Engineer: The target is a putative Se/S carrier protein-like domain-containing protein from Clostridiaceae: MDKYIVITFESVNFAMQTESVLKGKELAHQIIPTPREITLSCGLSVKTAYENIDIIKELIEDKSIRTKKMYVFEGLGSNKTFKEM

The starting antibody Fv, numbered sequentially along its heavy (H:) and light (L:) chains, is: VH: EVQLVESGGGLVQPGGSLRLSCAASGFTLSDYTMNWVRQAPGKGLEWVSWIFRYRGKTYYADSVKGRFTISRDNAKNSLSLQMNSLRDEDTAVYYCAREISDPDRRGMDVWGQGTTVTVSS VL: DIQMTQSPSSVSASVGDRVTITCRASQGIASFLAWYQQKPGKAPKFLIYAASNLQSGVPSRFSGSGSGTDFTLTISSLQPEDFATYYCLQLLSRSETFGGGTKVEIK

A model of the two together, with the target as the first chain:
């Protein structure tokens, strides 16, 4: 249901490059402010559906995108939880 | 326990061919990106090639591109390096290495003991 | 390709000394850098990932720092078992590049 991934970056440039790659592959995503629950990252993150996790892992591994960490978020509002992948 | 064991090294003449193998145990090789790294006598480490776990994508150092082919056999849980058109400068110890695919923990965490290739007239 | 320049090429030090090894990348690599230790006749051992994080089981006397182009590996109090050659590896690009190595010799 409301399970999604948030990708963090060392720089805004890497975040923008990731958006460009996801657009080119027609993968739904959103640039968001980095959630306050996540520390030691730049202020922009990419949110995308959890169903995209295998494609995202492939893009990271073939170095099409350059990321810092990846988090799985689940739930809504005050019941929202997350874990680092 | 996790282990990689290389084999297939030997003496070969310039222009010859040799096939290296790397047997993996304690983990499923196709779950990881796998590398070949070589070290010429008295020299530093040189990355040679890797094969991704996804779709078998491959990349090569410019020094070996077109001459070497990395591949894997998932049924045998093994990695191979086919080396053609060998040159004197290909003389080295060849290591296979497993790469951690996590985005912020990248590195080659498990290495084999190496196998020696000598290209000599 | 991204070139990695390591210095010094060798260092002689006594047990207990602080040893510092540097790597410089020819272009910015953010924190996509690893450090390896290699003893004679052995395969390399993975020490540090993402420039500054210790692999499990690596003694706390090892530390890494840097981001961008300039990186440092430090051994705070050299031990006899630290005699080895140390390599940095950049992992930003698909053509991964090792530094030339730094040989640490104990007096």
């Amino acid at each position: 249901m409301d399970k999604y991934i948030v990708i963090t970056f060392e720089s805004v440039n890497f975040a923008m490059q990731t958006e460009s790659v996801l657009k080119g592959k027609e993968l739904a995503h959103q640039i968001i402010p980095t959630p306050r629950e996540i520390t030691l990252s730049c202020g922009l993150s990419v949110k995308t559906a959890y169903e995209n996790i295998d494609i995202i892992k492939e893009l990271i591994e073939d170095k099409s995108i350059r990321t810092k960490k990846m988090y799985v978020f689940e739930g809504l509002g005050s019941n929202k939880t997350f874990k680092e992948m | 326990e996790v282990q990689l064991v290389e084999s297939g090294g030997g003496l070969v003449q310039p222009g010859g061919s040799l096939r290296l193998s790397c047997a993996a145990s304690g983990f499923t090789l196709s779950d990881y990106t796998m590398n070949w790294v070589r070290q010429a006598p008295g020299k530093g480490l040189e990355w040679v090639s890797w094969i991704f776990r996804y779709r078998g994508k491959t990349y090569y150092a410019d020094s070996v591109k077109g001459r070497f082919t990395i591949s894997r056999d998932n049924a045998k849980n093994s990695l191979s390096l086919q080396m053609n058109s060998l040159r004197d400068e290909d003389t080295a110890v060849y290591y296979c290495a497993r790469e951690i695919s996590d985005p912020d923990r990248r590195g080659m965490d498990v290495w084999g003991q190496g196998t020696t290739v000598t290209v000599s007239s | 390709d991204i070139q990695m320049t390591q210095s010094p090429s060798s260092v002689s030090a006594s047990v207990g000394d602080r040893v510092t090894i540097t790597c410089r990348a020819s272009q910015g690599i953010a924190s996509f850098l690893a450090w390896y230790q290699q003893k004679p006749g052995k395969a390399p051992k993975f020490l540090i990932y993402a420039a500054s994080n210790l692999q499990s089981g690596v003694p706390s006397r090892f530390s890494g720092s840097g981001s961008g182009t300039d990186f440092t590996l430090t051994i705070s109090s050299l031990q006899p078992e630290d005699f080895a050659t140390y390599y940095c590896l950049q992992l930003l690009s698909r053509s991964e590049t090792f530094g030339g190595g730094t040989k640490v010799e104990i007096k």

Analyst: All structures and binding effects here are computed predictions, not experimental measurements.

Engineer: Is H:Y54→N something I'd regret ordering, binding-wise?

Analyst: Probably; predicted binding gets much worse. This CDR-H2 tyrosine lies against target K57, E58 and E61 on a helix. The asparagine candidate has no reliable pose, but losing the ring's broad surface is a plausible cause.

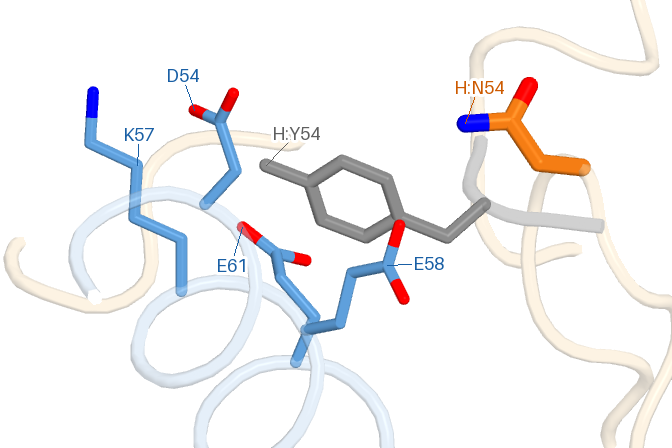
H:Y54→N near target K57, E58 and E61, with the old side chain gray, the new one orange and target residues blue. Here and below, any dashes link polar atoms that lie close in one sampled model; only those that persist from model to model count as bonds in the text.

Engineer: Does L:S31→I bind better or worse than the working design?

Analyst: Worse; predicted binding drops sharply. This CDR-L1 serine hydrogen-bonds to target E10 through both backbone and side chain. The new arrangement is uncertain, but isoleucine has no hydroxyl to offer that carboxylate.

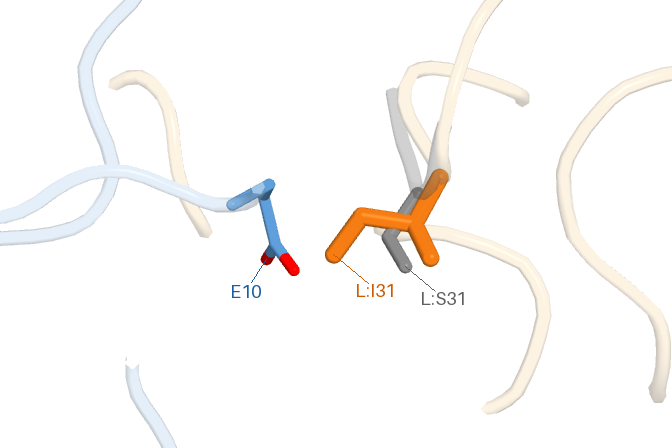
L:S31→I beside target E10.

Engineer: I'm worried L:R94→K might wreck binding. Should I be?

Analyst: Yes, binding is predicted to worsen greatly. This CDR-L3 arginine forms a salt bridge with target D62, hydrogen-bonds to its backbone and to S64, and rests against K63. Lysine cannot be placed confidently. It keeps the charge, so the arginine's branched array of hydrogen-bond donors probably matters.

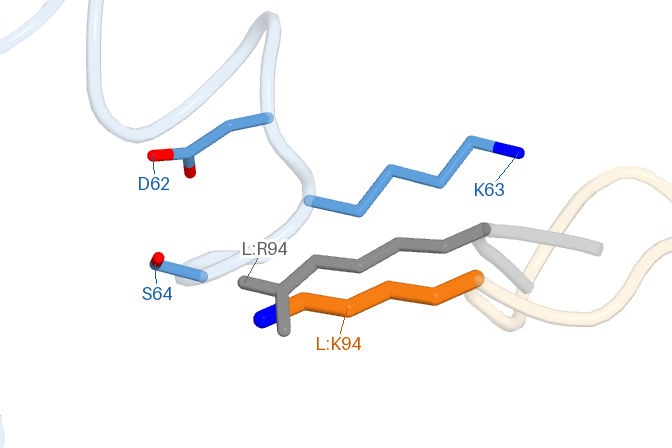
L:R94→K with target D62, K63 and S64.

Engineer: Is the L:R94→Y candidate predicted to bind more strongly?

Analyst: No, it is expected to bind far more weakly. No dependable pose emerges, but tyrosine lacks both the charge and the multiple donors that arginine presents to target D62 and S64.

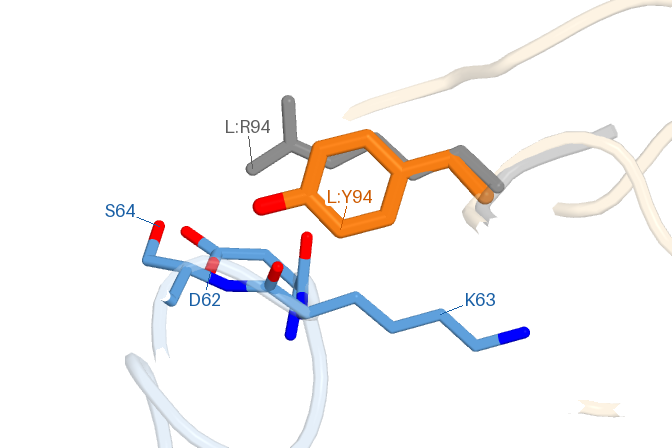
L:R94→Y laid onto the earlier design's pose, near target D62, K63 and S64.

Engineer: True or false: H:R53→Y makes this a weaker binder.

Analyst: True, it is predicted to be weaker. This CDR-H2 arginine leans on target E61 and forms a salt bridge with it, while sitting near the positive target K57. Tyrosine's placement is unresolved; losing the attraction may outweigh any relief from repulsion.

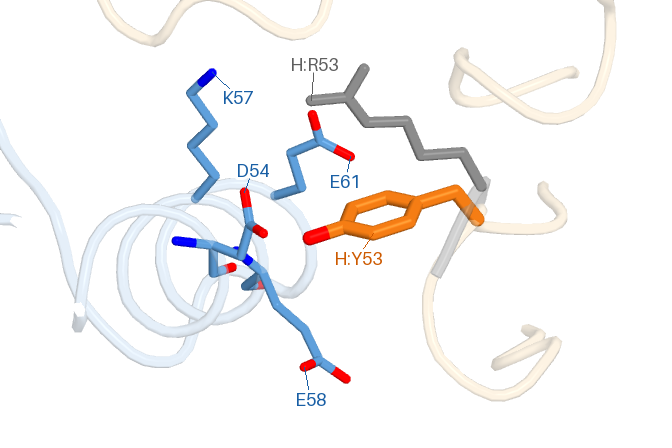
H:R53→Y overlaid on the earlier design's pose, near target K57, E58 and E61.

Engineer: Would I regret ordering H:Y54→A?

Analyst: Probably; computed binding is far worse. There is no trustworthy pose, but a methyl group is unlikely to cover target K57, E58 and E61 as the ring does.

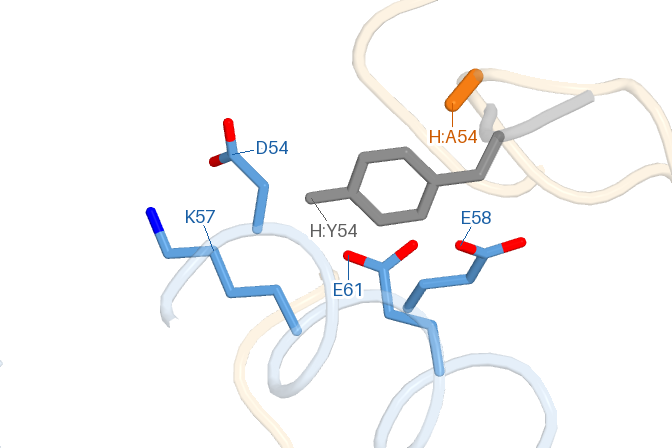
H:Y54→A laid onto the earlier design's pose, beside target K57, E58 and E61.

Engineer: I'm deciding whether to order H:D104→E. Does it bind better or worse?

Analyst: Worse; predicted binding drops. This CDR-H3 aspartate contacts target K69 through packing and a salt bridge, with the negative target E84 nearby. Glutamate's extra methylene might misalign that bridge or bring the like charges closer, though its position is uncertain.

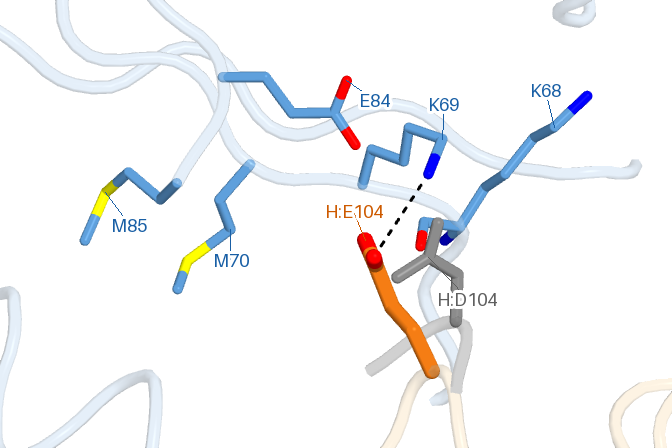
H:D104→E with target K68, K69 and E84.

Engineer: Should I worry about L:L92→W?

Analyst: Yes, binding is predicted to fall steeply. This CDR-L3 leucine sits against target R66 and hydrogen-bonds to it through the backbone. Tryptophan may be too bulky to preserve that fit, but there is no reliable structure to confirm it.

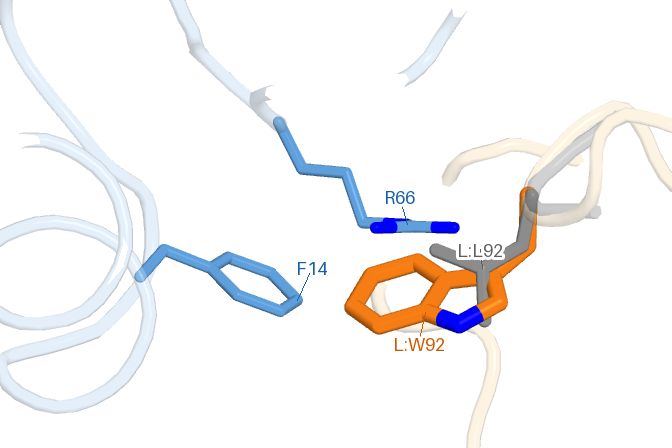
L:L92→W overlaid on the earlier design's pose, near target F14 and R66.

Engineer: Is H:Y54→R predicted to bind more strongly?

Analyst: No, its modelled binding is much weaker, and its pose is unsettled. Arginine might seem suited to target E58 and E61, but together with asparagine and alanine, it suggests that this position depends on the tyrosine's flat ring.

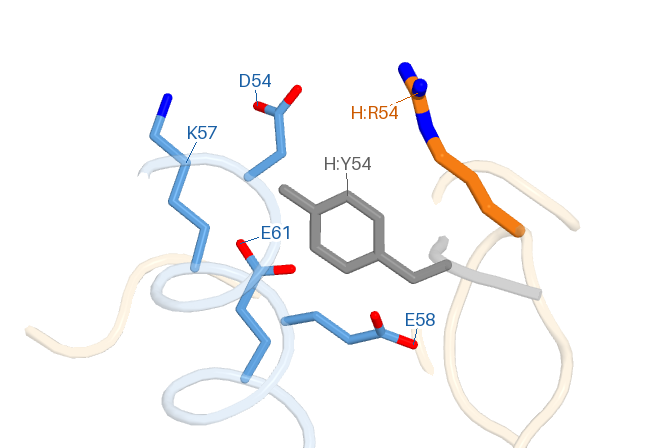
H:Y54→R beside target D54, K57, E58 and E61.

Engineer: True or false: H:P103→G weakens binding.

Analyst: False, predicted binding strengthens, and this becomes the working design. The CDR-H3 proline rests on target I60, whereas glycine only grazes target K68. H:W50 also loses its packing with target D62, and H:S101 its hydrogen bond to target E61. These contacts don't explain the gain; perhaps glycine allows a loop shape that proline forbids.

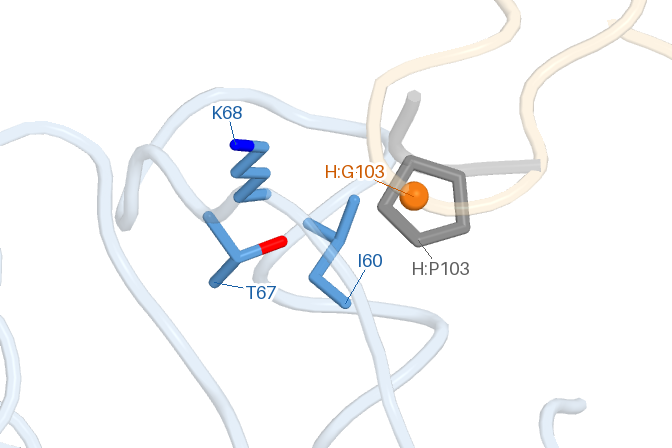
H:P103→G with target I60, T67 and K68.

Engineer: Is H:G103→A a substitution I'd regret?

Analyst: Probably; predicted binding gets far worse, so glycine stays. Its glancing contact with target K68 seems little to lose, and alanine gives no dependable pose. The loop may need backbone angles or close spacing that a methyl group disfavors.

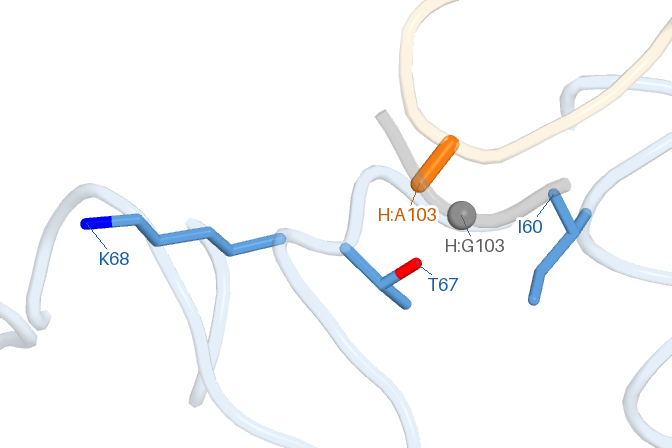
H:G103→A near target I60, T67 and K68.

Engineer: Does L:A30→H bind better or worse than the working design?

Analyst: Worse; computed binding drops. At this CDR-L1 position, both alanine and histidine lie against target E10 and F14, so the contacts leave the loss unexplained. The smaller side chain may simply fit more comfortably.

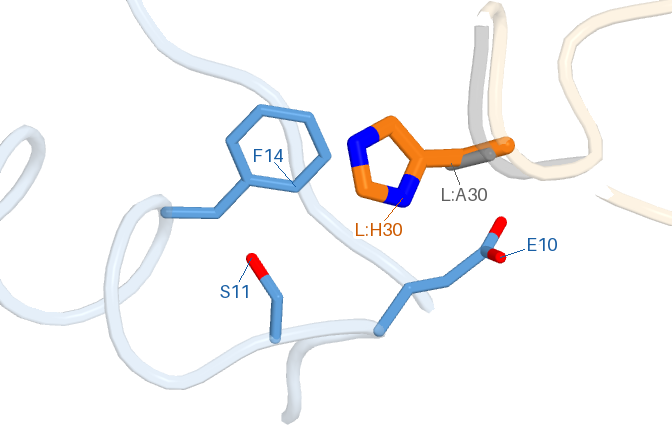
L:A30→H beside target E10, S11 and F14.

Engineer: I'm worried H:R53→I might hurt binding. Should I be?

Analyst: Yes, binding is predicted to worsen greatly. Isoleucine still touches target E61 but cannot form arginine's salt bridge, which suggests that packing alone is insufficient here.

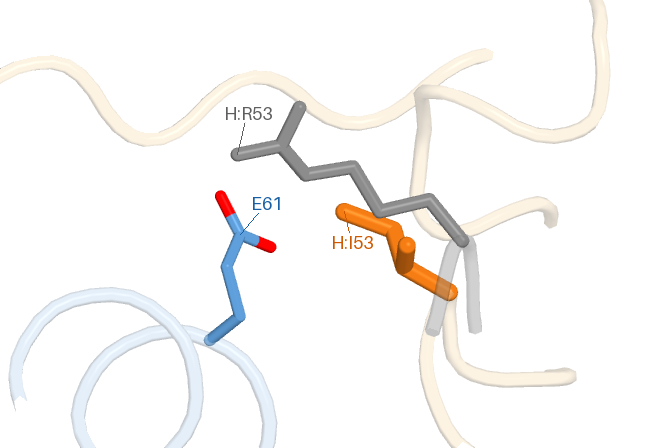
H:R53→I beside target E61.

Engineer: Is the H:R53→N candidate expected to bind more strongly?

Analyst: No, it is predicted to bind far more weakly. Asparagine stays against target E61, but the salt bridge disappears and the binder shifts on the target. A short, neutral polar group seems a poor replacement for a long, positive one.

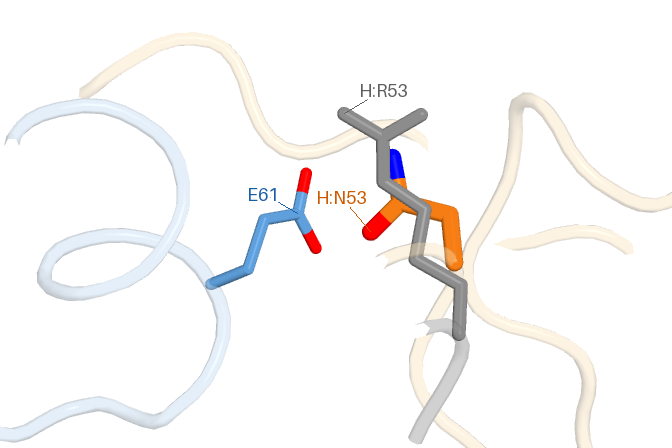
H:R53→N beside target E61.

Engineer: True or false: H:Y54→S makes a weaker binder.

Analyst: True, much weaker by prediction. In the working design, tyrosine covers target E58 and E61; serine makes no consistent contact. The pose moves, L:A30 leaves target F14, and L:R94 loses its salt bridge to target D62. The ring may therefore help seat both chains.

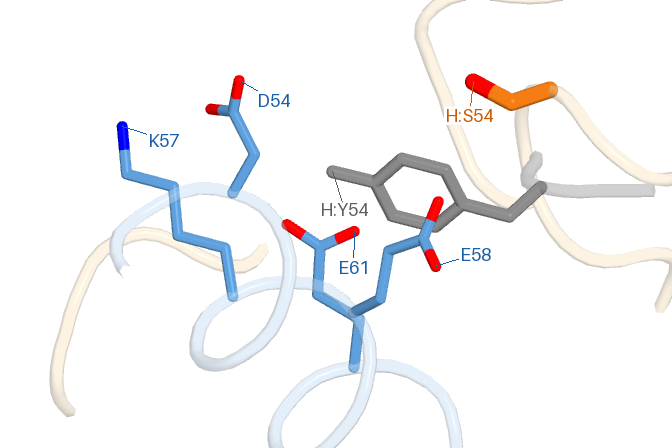
H:Y54→S near target K57, E58 and E61.

Engineer: Would I regret ordering H:F52→S?

Analyst: No, it improves predicted binding and joins H:P103→G in the working design. This CDR-H2 phenylalanine presses against target E58, E61 and D62, whereas serine hydrogen-bonds to E61. H:T33 gains a hydrogen bond to that same glutamate, and H:W50 settles against target E61 and D62, although H:R53 loses its salt bridge. A small hydroxyl-bearing side chain probably suits this acidic patch better and lets its neighbors approach.

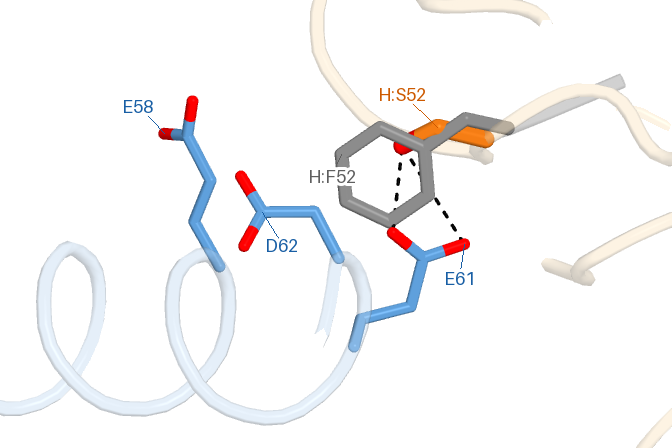
H:F52→S with target E58, E61 and D62.

Engineer: I'm considering H:R53→K. Does it bind better or worse?

Analyst: Neither, predicted binding is about the same, so arginine stays. Both residues rest on target E61 and hydrogen-bond to it through the backbone. Lysine's similar length and charge may suffice. The neutral replacements all accompany H:F52, so whether charge still matters beside H:S52 remains open.

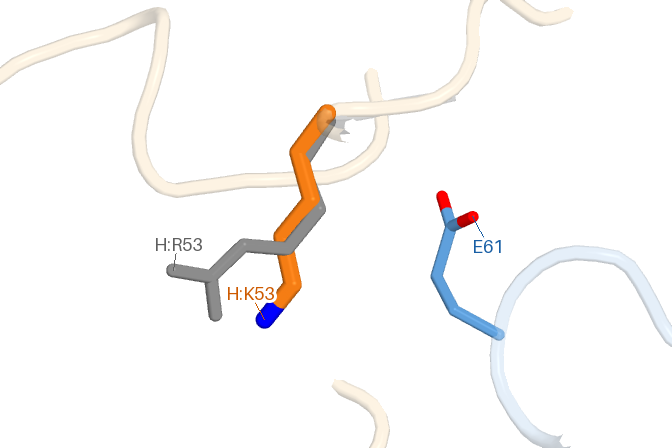
H:R53→K beside target E61.

Engineer: Should I worry that L:S93→I might wreck binding?

Analyst: No, it is predicted to leave binding about the same, and serine stays. This CDR-L3 position hydrogen-bonds to target K63 through its backbone with either side chain, which probably explains the tolerance. H:S101 gains contact with target E61, without evident benefit.

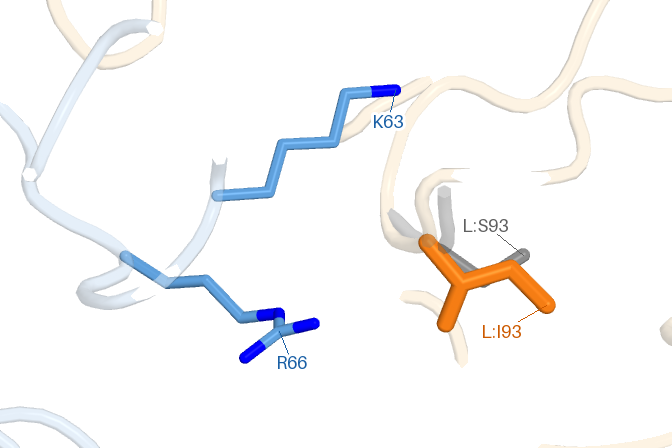
L:S93→I near target K63 and R66.

Engineer: Which design comes out best overall?

Analyst: The one carrying H:P103→G and H:F52→S. It is predicted to bind far better than the start, with a confidently modelled interface: VH: EVQLVESGGGLVQPGGSLRLSCAASGFTLSDYTMNWVRQAPGKGLEWVSWISRYRGKTYYADSVKGRFTISRDNAKNSLSLQMNSLRDEDTAVYYCAREISDGDRRGMDVWGQGTTVTVSS VL: DIQMTQSPSSVSASVGDRVTITCRASQGIASFLAWYQQKPGKAPKFLIYAASNLQSGVPSRFSGSGSGTDFTLTISSLQPEDFATYYCLQLLSRSETFGGGTKVEIK

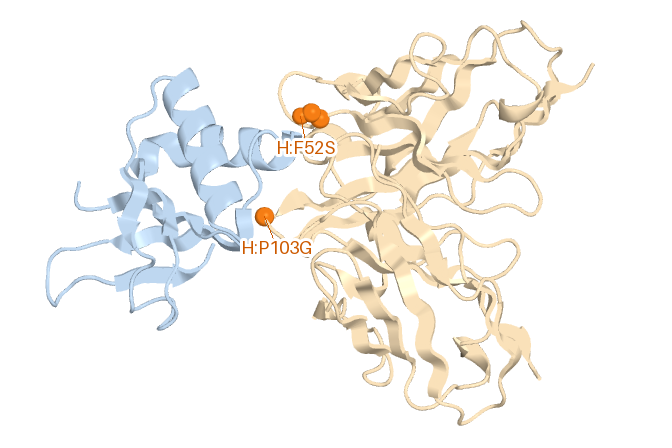
The whole final complex, with the target pale blue, the binder pale orange and the substitutions H:F52→S and H:P103→G as orange spheres.

Engineer: What does this target want from a binder?

Analyst: Along the target's acidic helix, the predictions favor hydrogen-bond donors and positive charges flanked by aromatic rings. Small hydroxyl side chains at H:T33 and H:S52 meet target E61, while H:R55 and H:K57 pair with target E58 and D62. H:W50 and H:Y54 supply the packing, and arginine or lysine suits H:53.

Along the following loop and strand, they favor arginine at L:94 for target D62 and S64, leucine at L:92 against target R66, and acids at L:E96 and H:D104 for target K63 and K69. H:R106 hydrogen-bonds to the target backbone, and glycine is preferred at H:103. Near target E10 and F14, they favor small residues, L:A30 and the polar L:S31, beside the ring of L:F32. Several of these roles rest on modelled contacts alone, with no substitution to test them.

The predictions argue against removing the H:Y54 ring, neutralizing H:53 at least while H:F52 is present, or adding bulk at L:30, L:31 or L:92. Matching charge is no guarantee either: both L:R94→K and H:D104→E weaken predicted binding.